Side-chain requirements for a minibinder against a Blautia SprT-like protein

The site on this SprT-like domain-containing protein from Blautia poses a problem of covering hydrophobic surface. Leucine, methionine and aromatic side chains lie across its helices and adjoining loops, with charged and polar groups among them, and an 80-residue helical minibinder must shield the former from water while accommodating the latter. All structures and binding outcomes described here are computed, not measured.

Target sequence: MQDCKVNILGTEWNIIFQTIEQDKAFADCDGYCDPTVKKIHVRLYTDEEVKEQKFGYESREEHRKRVIRHEILHAFMFESGLWQNSFCADVPWAMGEEMIDFYAIQSPKIFKVFQELDIL

Starting binder sequence: SDDAAFAKYLRALKKVIAENGLKAEFSEEEYREMFDQAVAQVRRSYGLPPDKPVSDFTEEQKMDAMMLLVMVYMMRAQQQ

Here is the predicted structure of the unmutated complex.
């Protein structure tokens, strides 16, 4: 999987794919967003890790695509300032992650609506 | 004015709501506030004039506005 670039609200971000041996942060997550350097980090699972049942889904490719969409949506919230408005400790902040997960899962269908209605 | 764009974006948002089983309903005034919020953010993010019409946005800017509109809707729905 090759590293790539994505435009988030007019700002260029880099998406970097690495194994857990290359980035130990993946012990705690399958992806993360670092807005200080405009980077999205996505874990690659090796064939050996799949054989050792360290990866519980059947498709690494579909999981990786979902992780990418999830982290892009975090970058979107950061670039828009919406993250600051939703990230209050005394508000149901956990719902922000659930919203991002929903959007990341449903985004192919959502974008199909945009194309069908020719709004872009 | 952005009235035509708002009508088009709201139609798209309502289809997204219906097709994905989302339940929150808002007044048209509230949807207009969400649209205005999303569009204003695109203008700020790209350094556009604050009154640049949505019809003059690039395709990328229109996509960003629609993505933000859906995101703002979901955030407000979570607060109900």
């Amino acid at each position: 999987m090759q590293d790539c670039k994505v435009n988030i609200l007019g700002t260029e971000w880099n998406i970097i794919f690495q194994t857990i041996e290359q980035d130990k942060a993946f012990a705690d997550c399958d992806g993360y967003c670092d807005p200080t350097v405009k980077k999205i980090h996505v874990r690659l699972y090796t064939d050996e890790e799949v054989k050792e049942q360290k990866f519980g889904y059947e498709s690494r490719e579909e999981h990786r695509k979902r992780v990418i969409r999830h982290e892009i949506l975090h970058a979107f919230m950061f670039e828009s300032g919406l993250w600051q408005n939703s990230f209050c400790a005394d508000v149901p902040w956990a719902m922000g992650e659930e919203m991002i997960d929903f959007y990341a899962i449903q985004s192919p269908k959502i974008f199909k609506v945009f194309q069908e209605l020719d709004i872009l | 004015s952005d009235d035509a764009a708002f009508a088009k974006y709201l139609r798209a948002l309502k289809k997204v709501i219906a097709e994905n089983g989302l339940k929150a309903e808002f007044s048209e005034e509230e949807y207009r506030e969400m649209f205005d919020q999303a569009v204003a953010q695109v203008r700020r993010s790209y350094g556009l004039p604050p009154d640049k019409p949505v019809s003059d946005f690039t395709e990328e800017q229109k996509m960003d506005a629609m993505m933000l509109l859906v995101m703002v809707y979901m955030m407000r729905a979570q607060q109900q």

In the starting model, binder helix 3 lays M63, M67, V70, M71, M74 and M75 against a surface that includes target F76, M77, L82, M99, Y103 and F114. Binder helix 1 runs past target I110, V113 and I119, and helix 2 reaches target L9 and S80. Mutations always refer to the binder. Each variant is built on and compared with the working design, the best so far, which is initially the starting sequence.

(1) On a first look, E60D seems neutral for predicted binding. Binder E60, in helix 3, packs against target N7 and hydrogen-bonds to it. Aspartate keeps the charge but is a methylene shorter and only grazes N7. Hydrogen bonds appear elsewhere, from binder D64 and Q78 to the backbone of target L9 and M95, respectively, so the lost bond is either of little value or offset. The working design is unchanged.

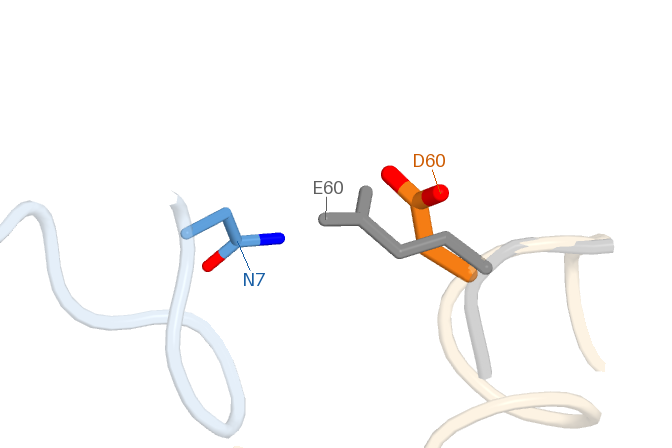
E60D beside target N7, with the old side chain gray, the new one orange and target residues blue, as in all close-ups. Here and below, any dashes link polar atoms that lie close in one sampled model; the text goes by what most predictions agree on, which may be fewer bonds.

(2) The result for K15E/E60D is that predicted binding deteriorates. Binder K15, in helix 1, packs on target V113 and forms a salt bridge with target E116. The variant cannot be placed reliably on the target, so its contacts are unknown. Since E60D alone is neutral, suspicion falls on K15E, which would replace an attraction to E116 with a repulsion. The pair is dropped.

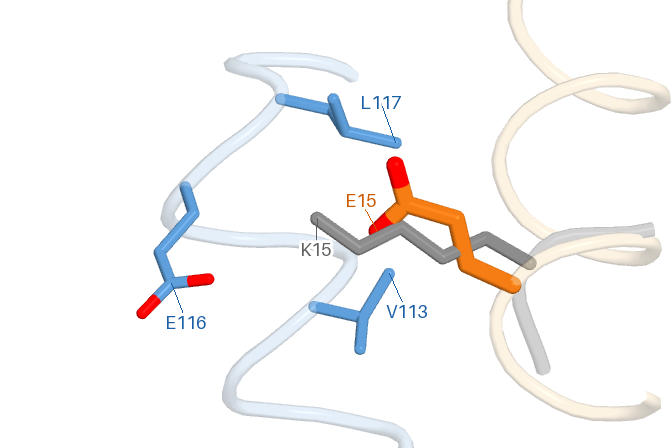
K15E with target V113, E116 and L117.

(3) The target is predicted to associate less readily with the A12L variant than with the working design. Binder A12, in helix 1, rests its methyl group on target I119, and with leucine there no dependable binding geometry emerges. Although the surroundings are hydrophobic, the helix probably lies too close to the target to admit a larger side chain. Alanine stays.

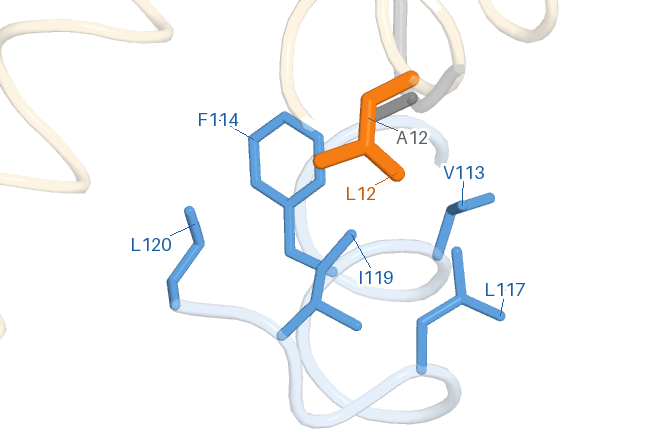
A12L among target V113, F114, L117, I119 and L120.

(4) For Y46K/M66F/M75A/Q78E, the computed effect on binding is strongly unfavorable. Binder Y46, in helix 2, covers target L9 and G10 and hydrogen-bonds to the G10 backbone. In helix 3, M66 packs on target F114 and I119, M75 packs on target M77, L82 and M99, and Q78 brushes target M95. The variant's position on the target is uncertain. Removing most of the M75 side chain, stiffening position 66 and bringing charges near nonpolar residues could each be costly. None is kept.

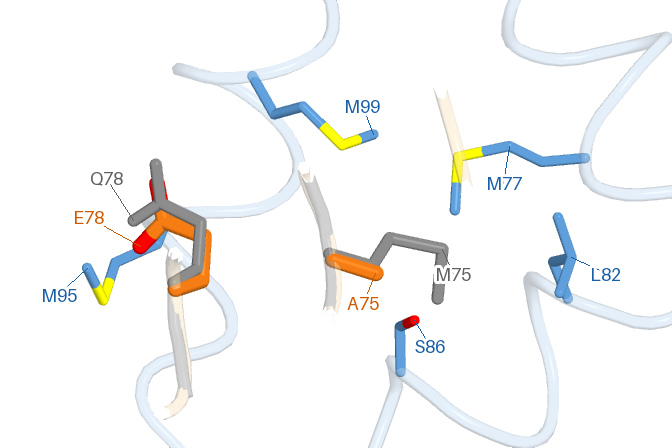
M75A and Q78E, laid onto the earlier design's pose, with target M77, L82, S86, M95 and M99.

(5) L22Y/S45Q/E60D/V72S makes predicted binding weaker. Binder L22, in the loop after helix 1, contacts target F102, while S45 contacts target L9, E60 target N7 and V72 target L82. No trustworthy complex is obtained. Serine would offer L82 less hydrophobic cover, and tyrosine and glutamine add bulk and polar groups beside nonpolar partners, but their effects cannot be separated. The variant is set aside.

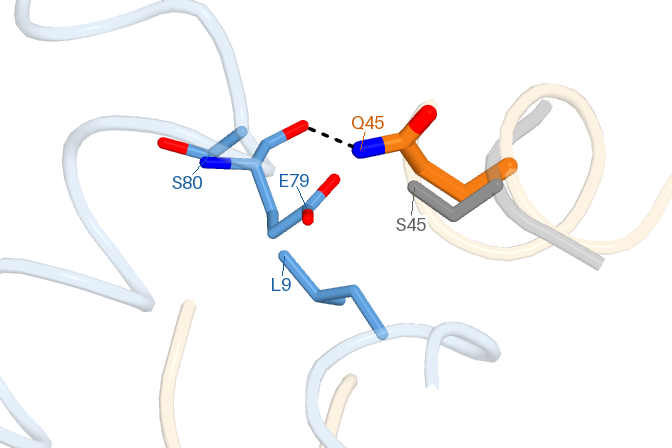
S45Q with target L9, E79 and S80.

(6) At a glance, D2N/Y9F/E59M/V70I seems to hurt predicted binding. Binder D2 has no persistent target contact, and Y9 and E59 only skim target I119 and L120, respectively. V70, in helix 3, is the most engaged, packing on target Y103 and F114. An extra carbon might crowd those rings, but the variant has no reliable placement with which to check this. The working design stands.

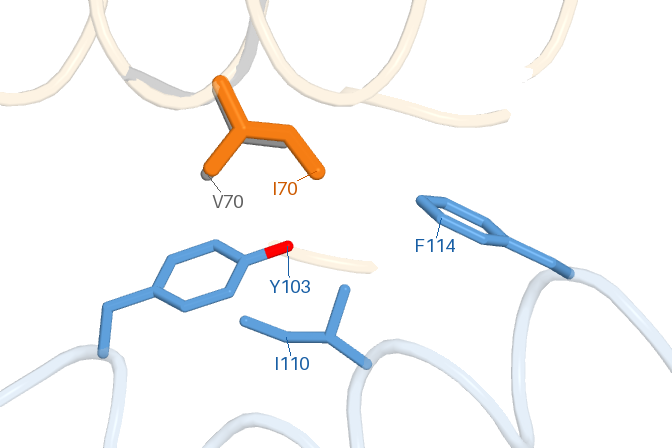
V70I with target Y103, I110 and F114.

(7) The finding for Y9R/D64H is that modelled binding declines. Binder Y9, in helix 1, lies at the edge of target I119, and D64, in helix 3, sits against target L9 and F76. The new contacts are unresolved. Histidine may be too bulky for its space, and arginine may suit the hydrophobic neighborhood less well than tyrosine. Neither is carried forward.

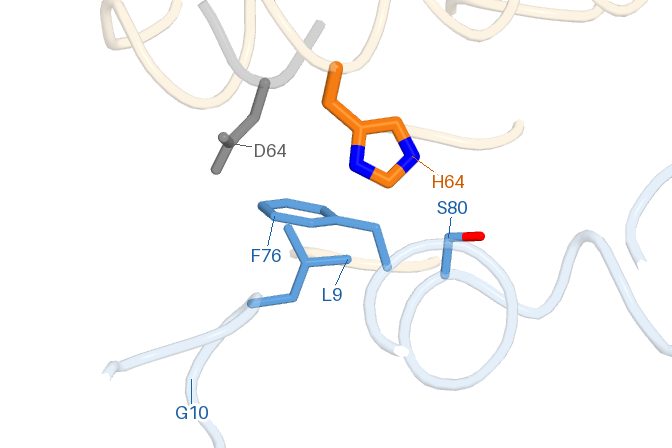
D64H with target L9, G10, F76 and S80.

(8) The Q41I variant is predicted to associate with the target more readily than the working design does. Binder Q41, in helix 2, packs on target S80. Isoleucine keeps that contact and also engages target L82. Exchanging an amide for a branched hydrocarbon plausibly extends the hydrophobic seal, enough to outweigh a lost hydrogen bond between binder K8 and the backbone of target D118. Q41I enters the working design.

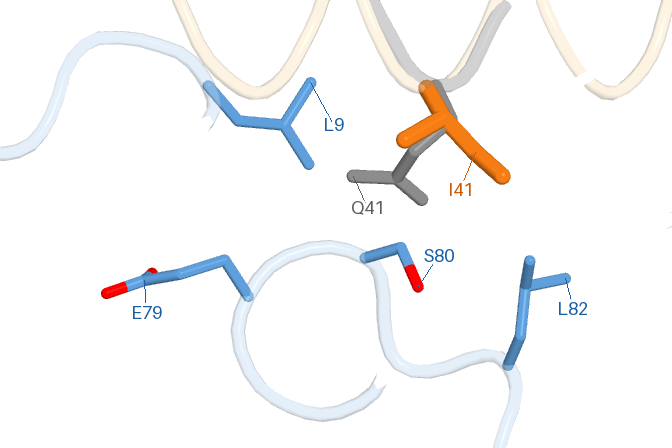
Q41I with target L9, E79, S80 and L82.

(9) For L22F/V42L, the predicted effect on binding is unfavorable. Phenylalanine at binder position 22 packs on target F102 as leucine does, and position 42, in helix 2, remains at the fringe of target L9. Binder L68 and M71 even gain contact with target F76. These contacts do not explain the decline, and both mutations are discarded.

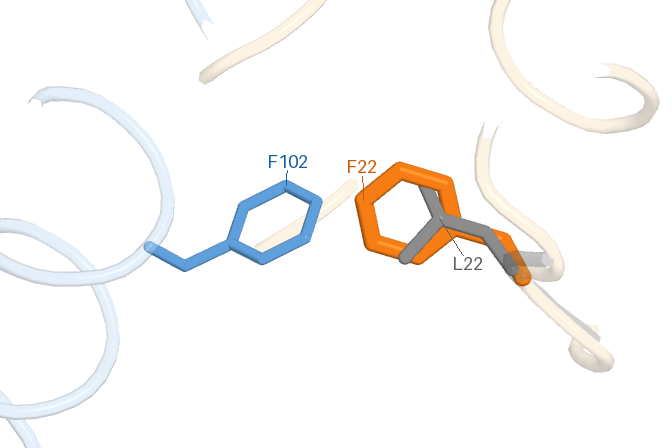
L22F beside target F102.

(10) A12R/K15Q/E59W/E60I makes computed binding much weaker. In the working design, binder A12 meets target I119, K15 packs on target V113 and L117 and pairs with E116, E59 grazes target L120, and E60 hydrogen-bonds to target N7. The variant finds no well-defined position. Arginine would put a long, charged chain where leucine already fares poorly, and glutamine and isoleucine cannot preserve the salt bridge and hydrogen bond, respectively. The cost may be shared, and nothing is retained.

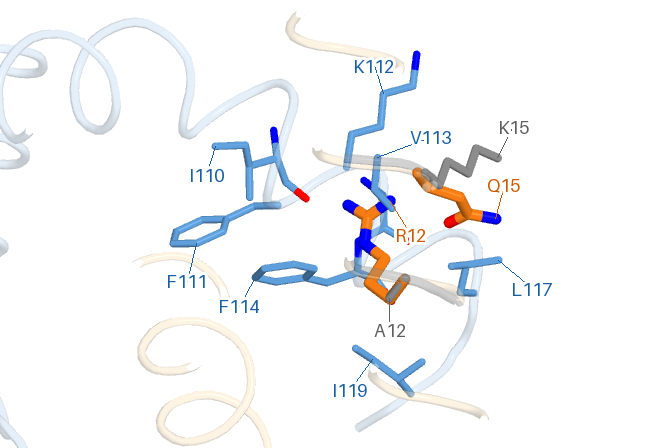
A12R and K15Q, laid onto the earlier design's pose, with target I110, F111, K112, V113, F114, L117 and I119.

(11) On inspection, S45G/D64A seems to help predicted binding. Binder S45, in helix 2, packs on target L9, whereas glycine only brushes L9 and G10. Binder D64 lies against target L9 and F76, and alanine keeps the F76 contact. Elsewhere, binder K8 regains its bond to the target D118 backbone, Y9 packs on target I119, and E19 no longer sits close to the like-charged target E116, although Y46 loses its bond to the target G10 backbone. Removing a carboxylate from a nonpolar contact should lower the cost of shedding water, but either mutation could account for the gain. Both join the working design.

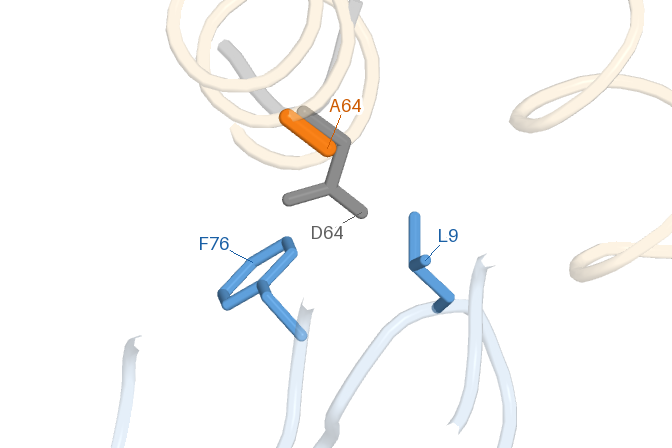
D64A with target L9 and F76.

(12) The upshot for V42L/A64I is that predicted binding deteriorates sharply. Binder position 42 still only skims target L9. Where A64 packs on target F76, the larger isoleucine makes just glancing contact with L9 and F76. Binder N20 gains contact with target F102 and Y46 bonds to the target L9 backbone, but the K8 bond to target D118, Y9 packing on target I119 and M63 packing on target F114 are lost. This suggests that isoleucine shifts the binder off its seat, though V42L, also present in variant 9, may contribute. The pair is rejected.

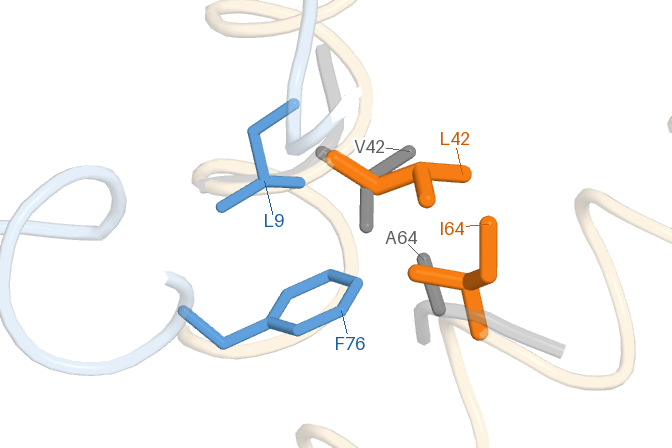
A64I and V42L with target L9 and F76.

(13) The target is expected to associate far less readily with the V16R/Q37L variant than with the working design. Binder V16, in helix 1, packs on target I110 and V113, while Q37, in helix 2, is marginal to target L82. The complex is not modelled with confidence. Arginine is the likelier cause, since it brings bulk and charge to a compact hydrophobic contact near target K109, but it is not tested alone. Neither mutation is kept.

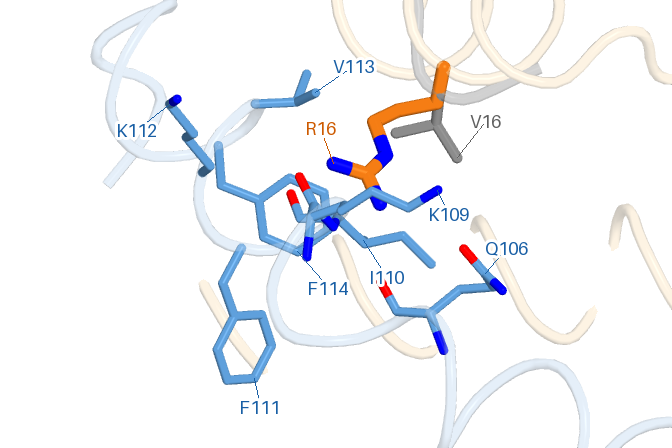
V16R, laid onto the earlier design's pose, with target Q106, K109, I110, F111, K112, V113 and F114.

(14) For V72I/Q78I, the computed effect on binding is favorable. Both positions lie in binder helix 3. Isoleucine at 72 maintains the packing of valine on target L82. At 78, glutamine only brushes target M95 and M99, whereas isoleucine packs on both. Methionines are good partners for a hydrocarbon side chain, and the clearer contact change is here, although V72I may share the credit. Both are carried forward.

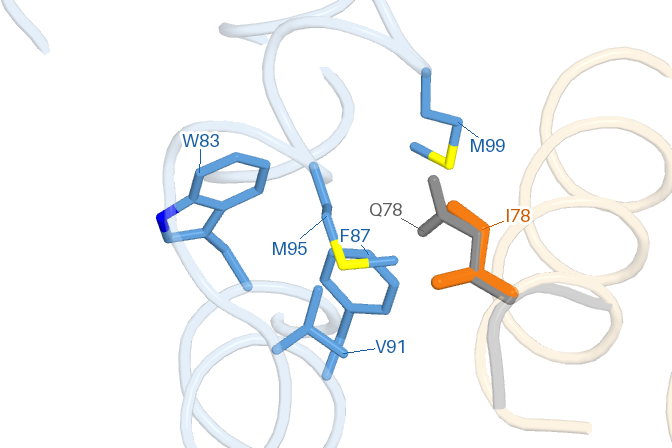
Q78I with target W83, F87, V91, M95 and M99.

(15) I78V/Q79L makes predicted binding weaker. Near the end of binder helix 3, shortening I78 to valine keeps the contact with target M95 but gives up M99. Binder Q79 lightly touches target S86 and V91, and leucine there packs on target F87 and V91. The added packing may fail to repay the loss at M99, or leucine may carry its own cost. I78 and Q79 remain.

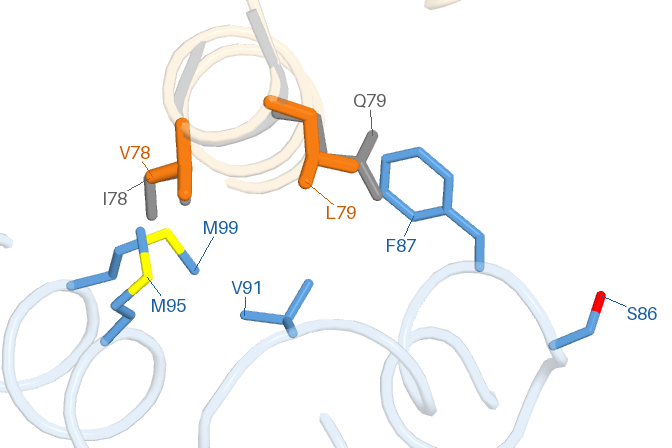
I78V and Q79L with target S86, F87, V91, M95 and M99.

(16) On a first reading, L22N/E60D seems to hurt predicted binding severely. Binder position 22 loses its hold on target F102, and position 60 its contact with target N7. Binder M71 gains target F76 but loses L82, while Y9 and V70 stop packing on target I119 and F114, respectively. E60D is neutral in the starting sequence, so the polar asparagine, a poor cover for a phenyl ring, is the more probable cause. The variant is dropped.

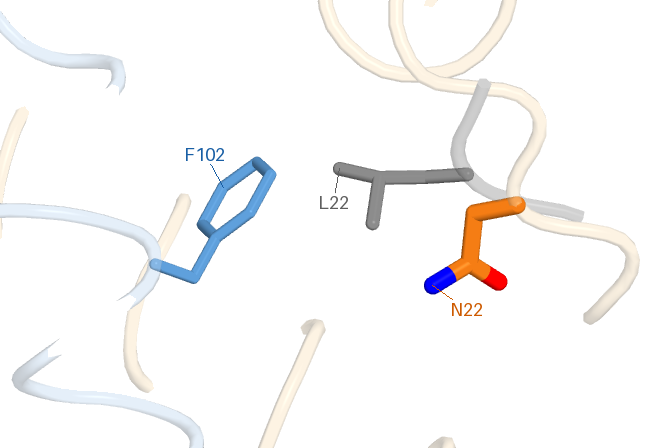
L22N beside target F102.

(17) The result for L22Y/K62E is that modelled binding falls steeply. Binder L22 packs on target F102, and K62, in helix 3, on target L120. No credible placement is found for the variant. Glutamate would bring negative charge near target D118 and the end of the target chain, and tyrosine again displaces a leucine whose substitutes have so far appeared only in poorer variants. Either could be responsible, and neither is adopted.

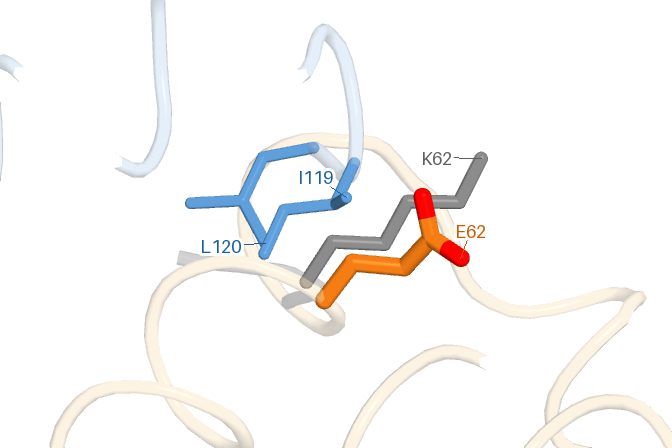
K62E with target I119 and L120.

(18) The S55E/E59K/L69Y/M75L variant is predicted to associate with the target more readily than the working design does. Binder positions 55, in a loop, and 69, in helix 3, have no lasting target contact before or after. Binder E59 only grazes target L120, whereas lysine packs on it and may better suit the nearby acidic groups. Leucine at 75 keeps the contacts of methionine with target M77, L82, F87 and M99 and adds C88. Binder L68 also gains target F76, I78 gains target V91, and Q79 hydrogen-bonds to the target F87 backbone. The end of helix 3 appears better seated, though no single mutation can be credited. All four are kept.

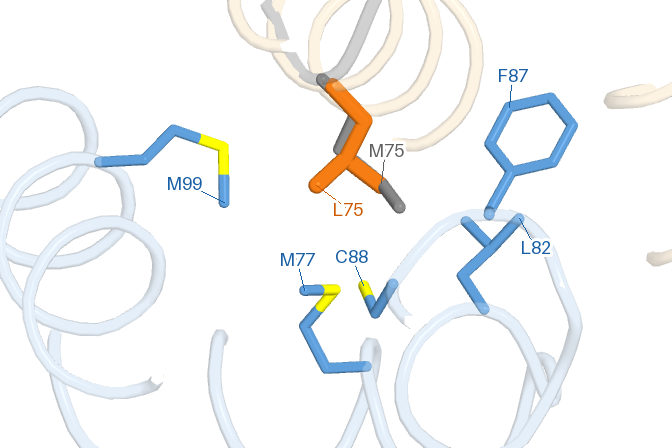
M75L with target M77, L82, F87, C88 and M99.

The best design overall is variant 18, which carries Q41I/S45G/S55E/E59K/D64A/L69Y/V72I/M75L/Q78I. Its interface is modelled with confidence, and it is predicted to bind far better than the starting design.

Final binder sequence: SDDAAFAKYLRALKKVIAENGLKAEFSEEEYREMFDQAVAIVRRGYGLPPDKPVEDFTKEQKMAAMMLYVMIYMLRAIQQ

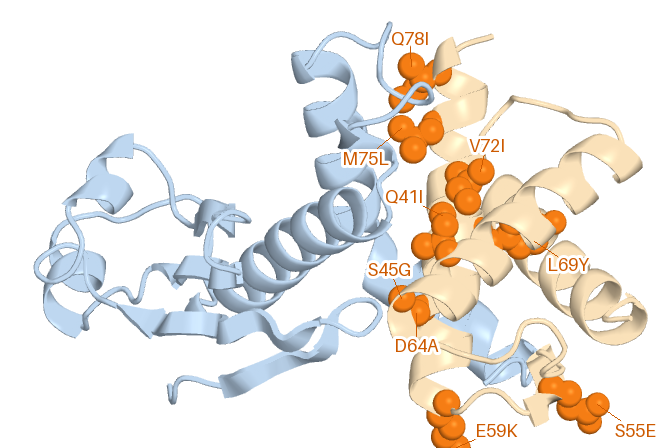
The whole final complex, with the target pale blue, the binder pale orange and side chains that differ from the start as orange spheres.

For this target, the predictions favor a continuous hydrophobic face on binder helix 3. M63, M66, M67, V70, M71 and M74 cover a surface including target F76, M99, F102, Y103, F111 and F114, although none is varied alone. Branched aliphatic side chains extend that face, with binder I41 and I72 on target L82, L75 among target M77, F87 and C88, and I78 on target M95 and M99. Binder V16 on target I110 and V113, and L22 on target F102, supply moderately sized nonpolar cover at the flank.

The predictions also favor small side chains at close approaches, namely alanine at binder position 12 and, with less direct evidence, alanine at 64 and glycine at 45. Lysine appears to suit binder positions 15, 59 and 62, around the acidic end of the target from E116 to L120. Changes to avoid, mostly inferred from combined mutations, are added bulk at 12 or 64, negative charge at 15 or 62, charged or polar replacements at 16 or 22, aromatic rings at 22, and shorter side chains at 75 or 78 that would leave the target's methionines uncovered.